Student: What surface does this minibinder cover on its target, a bacterial YCII-related domain-containing protein?

The target sequence is: MKKHLSIFALLMVLFSPVFGQEKFDEALAKKYEADDYGMRKYVMAFLKRGPKVEQYSDEERAKIQEGHMAHIGKMAEDKTLVLAGPFFGKGDLRGIFIFDLETIEEAEKLTAEDPAIKAGVLQMELLEWYGSAAVMAIPEIHEKIQKIDY

The starting binder is: MSKILSVREMFATSSEGNPQFIFMMLKRLEKAGKAGDREEVDRVLDRLAKYGDISEETLARYREWADELLAA

In silico complex, binder last:
């Protein structure tokens, strides 16, 4: 009885290390600044309907929207915006961003240049977010899986 | 002159839907129409019909615009 329990406990220990070390890529973990759990800090933005959206004509709103799309493109090109997407419907919650930035203050400075934020057509809630470091791979992988550039 | 509206001008014809999603779909629709890609035009219009949160009148307007682009 006691010897069988000791053998069983040893086998459990041996199996655990094997699963935990399969296919770990140290160079990739360092590239994406992953902690020991494969995680890192980001700033997440929730894009919400702004308080001034009804102050604008349709033409002004269209111009502001075009500028907003251009600002998104610039942030992605500069690699500070690693994920972005709108929700499908016209609810008050309009979309999300995930930034490779250290602080909410940095994200506030960056997004203050967005024409939609300046005009009050959108507003943002910015939160520090603990997520998989794998999110840093999304821009590179996205290029490989899109047939048509946007 | 027979002007086909720009994406900005087409977007300005309605305030329905999520502005970012609608603008993205109109850019796709313009690109597909200019390329003569009828299958992609139909796919984008189907997405707008299913997910766009837009009226049938607005969807019909977008289809007419896409048809103009395909014909040009």
């Amino acid at each position: 009885m006691k010897k069988h329990l000791s053998i069983f406990a040893l086998l459990m220990v041996l199996f655990s290390p094997v699963f935990g070390q399969e296919k770990f890529d140290e160079a990739l973990a360092k590239k994406y600044e992953a902690d020991d759990y494969g995680m890192r800090k980001y700033v997440m933005a929730f894009l919400k309907r702004g308080p001034k959206v009804e102050q604008y004509s349709d033409e002004e709103r269209a111009k502001i929207q075009e500028g907003h799309m251009a600002h998104i493109g610039k942030m992605a090109e500069d690699k500070t915006l690693v994920l972005a997407g709108p929700f499908f419907g016209k609810g008050d919650l309009r979309g999300i961003f995930i930034f490779d930035l250290e602080t909410i203050e940095e994200a506030e400075k960056l997004t203050a240049e967005d024409p939609a934020i300046k005009a009050g057509v959108l507003q943002m809630e910015l939160l520090e977010w603990y997520g998989s470091a794998a999110v840093m791979a999304i821009p590179e992988i996205h290029e490989k899986i899109q047939k048509i550039d946007y | 002159m027979s002007k086909i509206l720009s994406v900005r001008e087409m977007f300005a014809t309605s305030s329905e839907g999520n502005p970012q999603f609608i603008f993205m779909m109109l850019k796709r629709l313009e690109k597909a129409g200019k390329a003569g890609d009828r299958e992609e035009v139909d796919r984008v219009l189907d997405r707008l019909a299913k997910y766009g949160d837009i009226s049938e009148e607005t969807l019909a307007r977008y289809r007419e615009w896409a048809d103009e682009l395909l014909a040009a």

Tutor: It covers a helical face of the target from Asp58 to Met69, a strand and loop from Pro86 to Lys90, nearby Arg94, and the tail ending at Tyr150. All structures and changes in binding here are computed, not measured.

Student: What does the first step, F11K/E16D/G52L, do to the binder?

Tutor: Predicted affinity decreases sharply. Binder Phe11 lies against target Arg61, Ala62 and Gln65, while the other two positions only graze the target. The mutant cannot be placed reliably, so lost hydrophobic packing is only a possible cause. The starting design remains the baseline.

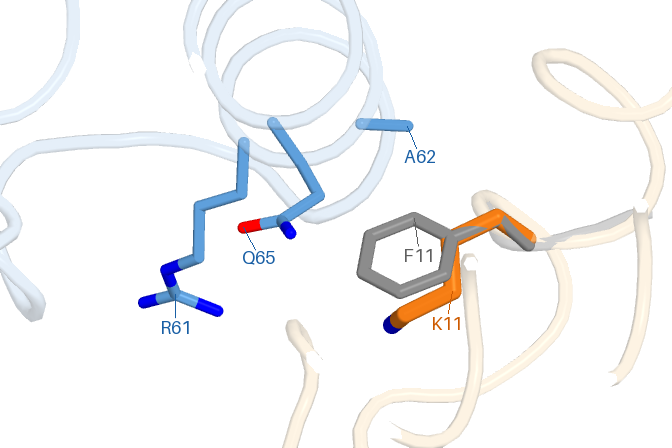
F11K beside target Arg61, Ala62 and Gln65, with the old side chain gray, the new one orange and target residues blue. In every panel, a dashed line is a polar contact in that particular model; only those that persist from model to model count as bonds in the text.

Student: And R8K/A12Y/K31R?

Tutor: This is expected to be a much weaker binder, with no dependable bound structure. In the baseline, binder Arg8 forms a salt bridge with target Glu66, Ala12 meets target Asp58, and Lys31 reaches the tail. Two mutations conserve charge, making the bulky tyrosine a plausible suspect.

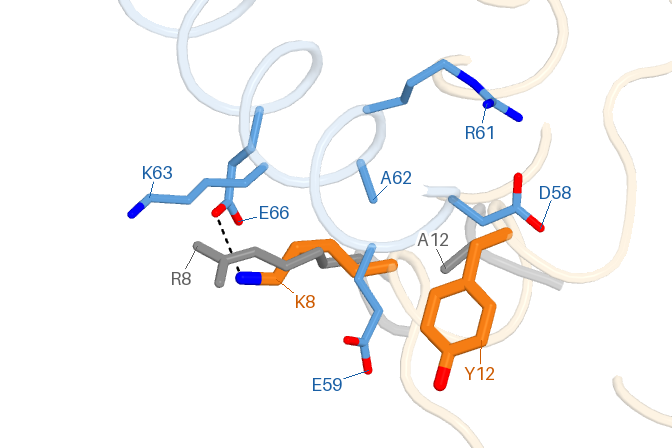
R8K and A12Y near target Asp58, Ala62, Lys63 and Glu66.

Student: What about G17L/F21L/F23M?

Tutor: Predicted affinity is essentially unchanged, so the baseline stays. Binder Leu21 still covers target Pro86 and Phe88, suggesting that another hydrophobic side chain can serve there. Leu17 settles against target Lys90, while Met23 lacks phenylalanine's contact with target Glu66.

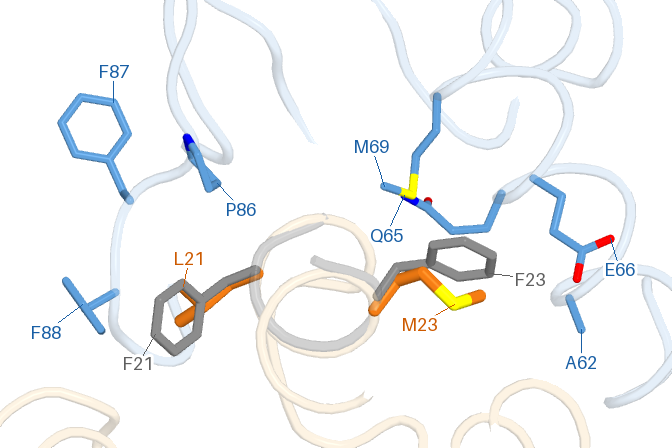
F23M and F21L with target Gln65, Glu66, Met69, Pro86 and Phe88.

Student: How does S14V/Y51H fare?

Tutor: The modelled interaction stays about the same, and neither mutation is kept. Position 14 loses its backbone hydrogen bond to target Arg61, while His51 rests on target Phe88 as tyrosine does.

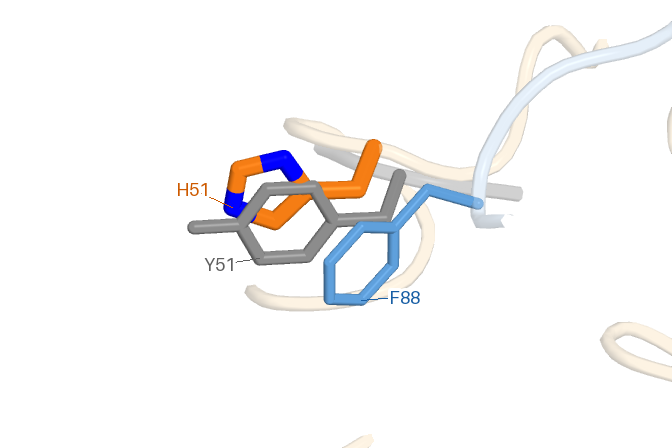
Y51H beside target Phe88.

Student: And S14Y/S15Q?

Tutor: The modelled interface deteriorates. The binder's serines make backbone hydrogen bonds to target Arg61 and Lys90, and both disappear. Larger side chains may shift this loop, and a new salt bridge from binder Asp53 to target Lys90 apparently cannot compensate.

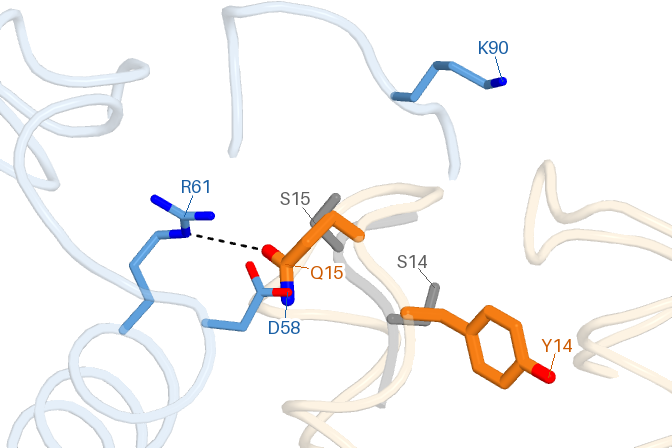
S15Q and S14Y near target Asp58, Arg61 and Lys90.

Student: What happens with A12Y/F21L?

Tutor: The pair is predicted to impair binding severely, leaving no trustworthy placement. Leu21 is tolerated against target Pro86 and Phe88 in the third step, so suspicion again falls on tyrosine replacing the small alanine beside target Asp58.

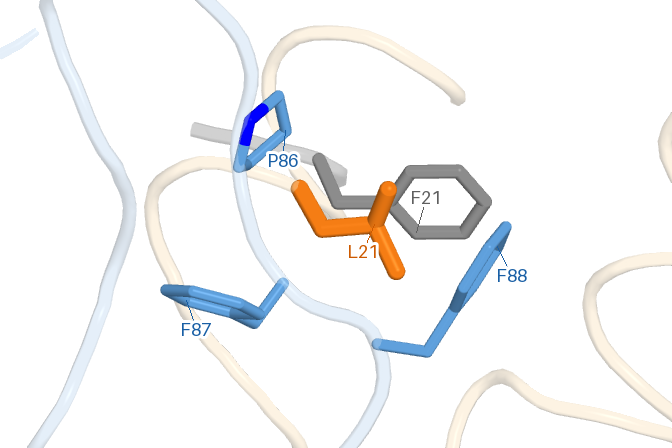
F21L with target Pro86, Phe87 and Phe88.

Student: And N18D/P19D/R28N?

Tutor: The modelled interaction gets far weaker, and the binder's position becomes uncertain. Binder Asn18 normally hydrogen-bonds to the backbone of target Phe87 and Arg94, Pro19 touches that arginine, and Arg28 bonds to target Tyr150. Aspartate lacks asparagine's hydrogen-bond donor, which may matter, but any of the three could contribute.

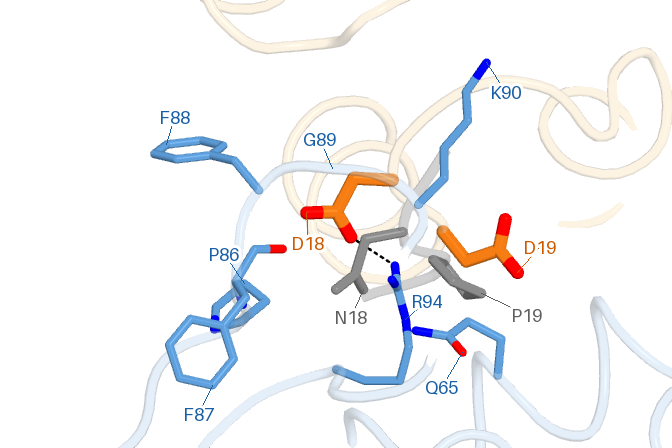
N18D and P19D near target Gln65, Phe87 and Arg94.

Student: What does F11D/K31Y give?

Tutor: Predicted affinity decreases, with no reliable structure to inspect. Binder Lys31's contacts with target Ile148 and Asp149 are at stake, and a charge again replaces Phe11, whose place on the target helix probably suits a nonpolar group.

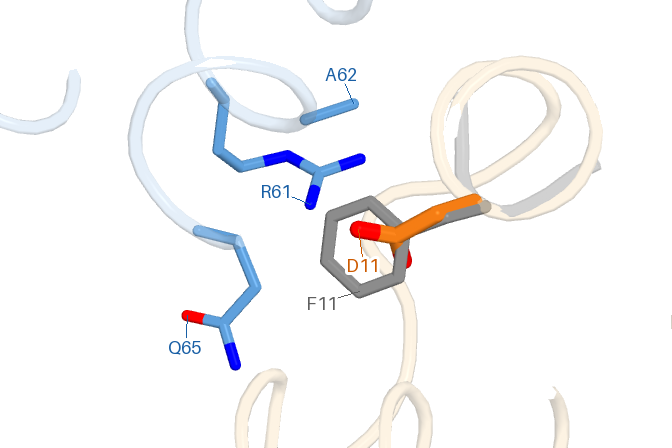
F11D beside target Arg61, Ala62 and Gln65.

Student: How about R8G/F21L/Y51F?

Tutor: This is expected to be a weaker binder. Leu21 and Phe51 both maintain contact with target Phe88, but Gly8 gives up the salt bridge to target Glu66 and most of the neighbouring packing. That loss seems the likeliest cause.

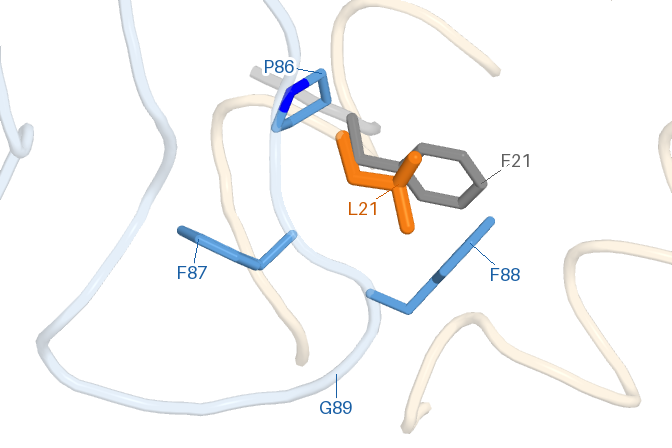
F21L near target Pro86, Phe88 and Gly89.

Student: And R8T/F11L/F23Y?

Tutor: The modelled interface improves, and this becomes the baseline. Binder Thr8 retains contact with target Ala62 and Lys63 without the salt bridge. Leu11 covers target Ala62 and Gln65, and Tyr23 spans target Gln65, Glu66 and Met69. Smaller side chains at 8 and 11 may seat the first helix better, though no mutation can be credited alone.

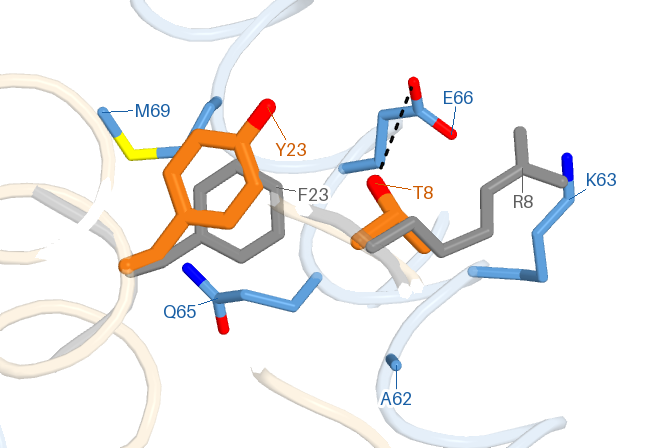
F23Y and R8T with target Ala62, Lys63, Gln65, Glu66 and Met69.

Student: What does M25Q/R47F do on that baseline?

Tutor: Predicted affinity increases, and both mutations carry forward. Binder Arg47 has no lasting target contact, whereas Phe47 reaches target Phe88, plausibly burying more of that aromatic ring. Position 25 merely loses a faint contact with target Tyr150.

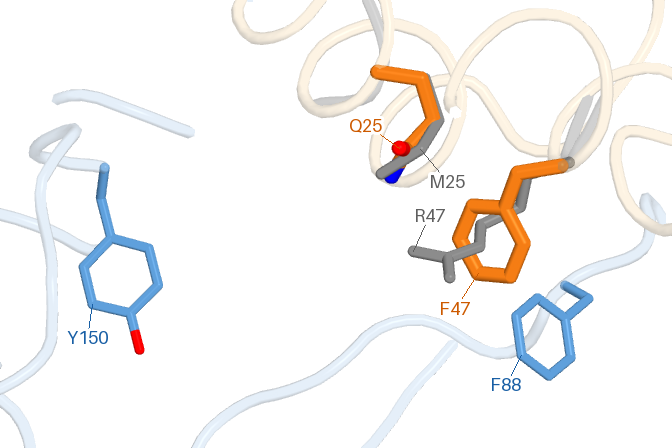
R47F and M25Q with target Phe88 and Tyr150.

Student: And T8Y/S14L?

Tutor: The modelled interaction gets much weaker. In this baseline, binder Thr8 fits against target Ala62 and Lys63 and hydrogen-bonds to Glu66; tyrosine only leans on that glutamate. Position 14 remains peripheral, but binder Ser15 loses its backbone bond to target Lys90, suggesting that added bulk displaces the helix and loop.

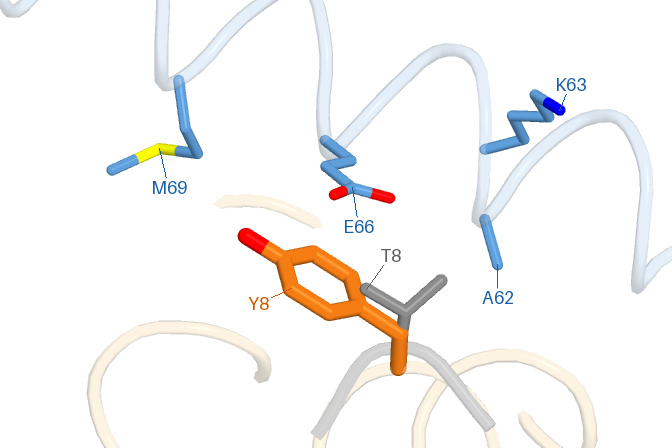
T8Y near target Ala62, Lys63 and Glu66.

Student: What about Q20N/F21M/M24V?

Tutor: Predicted affinity decreases steeply. Binder Met24 spans target Met69, Pro86 and Tyr150, whereas the shorter valine just brushes Met69. Asn20 bonds to target Gln65 and His68 but lacks glutamine's packing, and Met21 keeps its position's partners. Lost nonpolar contact probably outweighs the polar gain.

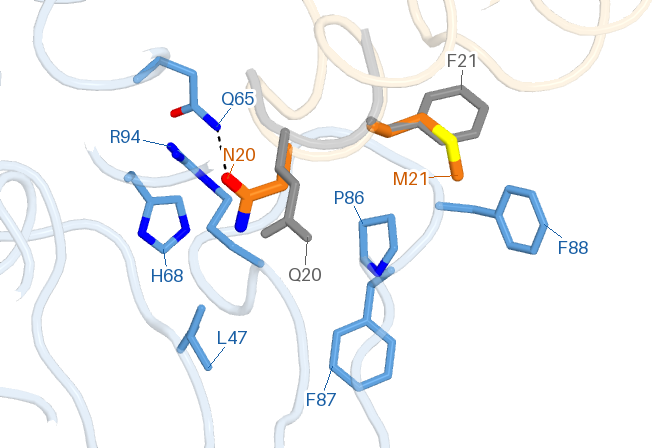
Q20N and F21M with target Gln65, His68, Pro86 and Phe88.

Student: And F21Q/M24I?

Tutor: The modelled interface deteriorates badly. Binder Ile24 preserves methionine's partners, but Gln21 loses target Phe88. This points to a need for a hydrophobic side chain at 21, without clearing isoleucine.

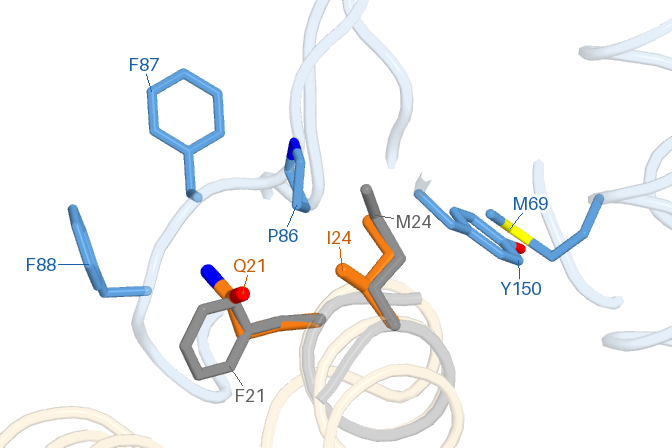
M24I and F21Q with target Met69, Pro86, Phe88 and Tyr150.

Student: How does Q20A/Y51H turn out?

Tutor: It is predicted to improve binding and becomes the baseline. Binder Ala20 keeps contact with target Pro86 while giving up Met69 and a hydrogen bond to His68. His51 stays on target Phe88. The contacts do not explain the gain, though a small, helix-favouring alanine may fit more comfortably.

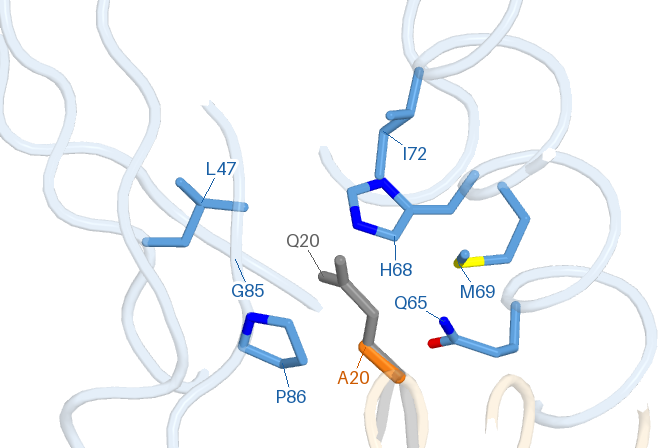
Q20A near target His68, Met69 and Pro86.

Student: And A12Y/F21E?

Tutor: This is expected to be a far weaker binder. Tyr12 actually makes fuller contact with target Asp58, Glu59 and Ala62, and Glu21 remains against target Pro86 and Phe88. But touching need not be favourable: burying a charge on that nonpolar patch is probably costly, and tyrosine may crowd the helix.

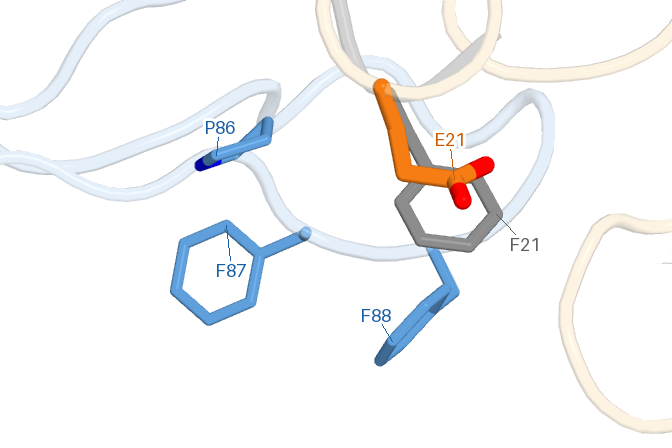
F21E beside target Pro86, Phe87 and Phe88.

Student: What does S14I/A20S/F47L do?

Tutor: Predicted affinity decreases greatly, so the baseline stands. Binder Ser20 trades contact with target Pro86 for a hydrogen bond to Gln65, and Leu47 falls short of target Phe88. Ile14 hardly engages, while neighbouring Ser15 loses its bond to target Lys90. Each loss could contribute.

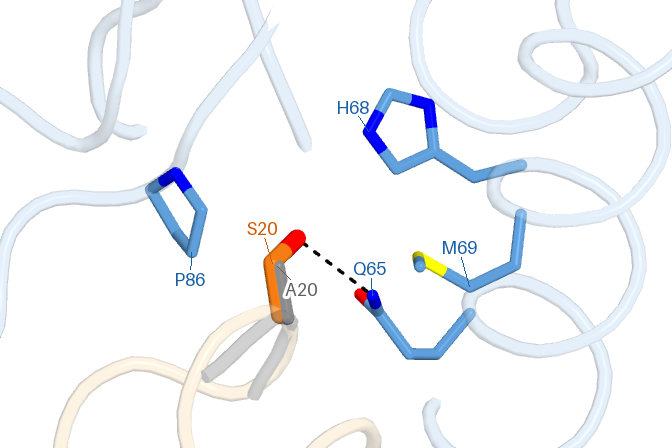
A20S with target Gln65, His68, Met69 and Pro86.

Student: Which design comes out best overall?

Tutor: The one carrying R8T/F11L/Q20A/F23Y/M25Q/R47F/Y51H, which is expected to be a much stronger binder than the starting design and has a confidently modelled interface.

Its sequence is: MSKILSVTEMLATSSEGNPAFIYMQLKRLEKAGKAGDREEVDRVLDFLAKHGDISEETLARYREWADELLAA

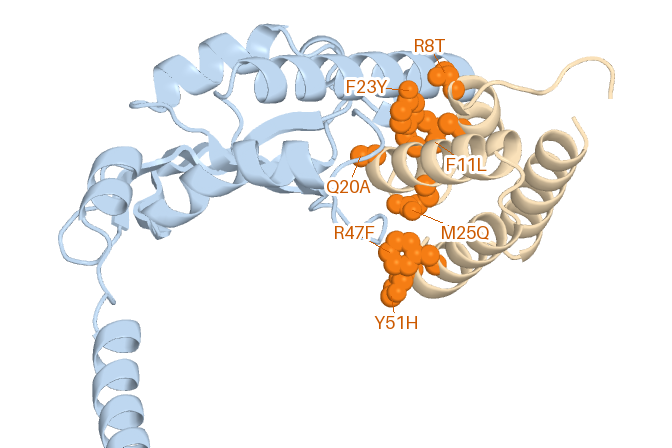
The final complex, with the target pale blue, the binder pale orange and side chains that differ from the start as orange spheres.

Student: So what does this target want from a binder?

Tutor: The predictions favor covering target Pro86 and Phe88 with a hydrophobic residue at binder position 21, rings at 47 and 51, and a small alanine at 20. The binder's long Met24 links that patch to target Met69 and Tyr150.

Along the target helix, they favor a compact threonine at binder position 8, alanine at 12, a nonpolar leucine at 11 and an aromatic residue at 23. Binder Ser15, Asn18 and Asp53 supply hydrogen bonds around the target's Phe87 to Arg94 stretch, while binder Lys27, Arg28 and Lys31 lie against target Ile148.

Because the mutations come in groups, the warnings are inferences. The predictions argue against charges at binder positions 11 and 21, glutamine at 21, aspartates at 18 and 19, tyrosine at 8 or 12, bulky replacements at 14 and 15, and side chains at 24 or 47 too short to reach the target.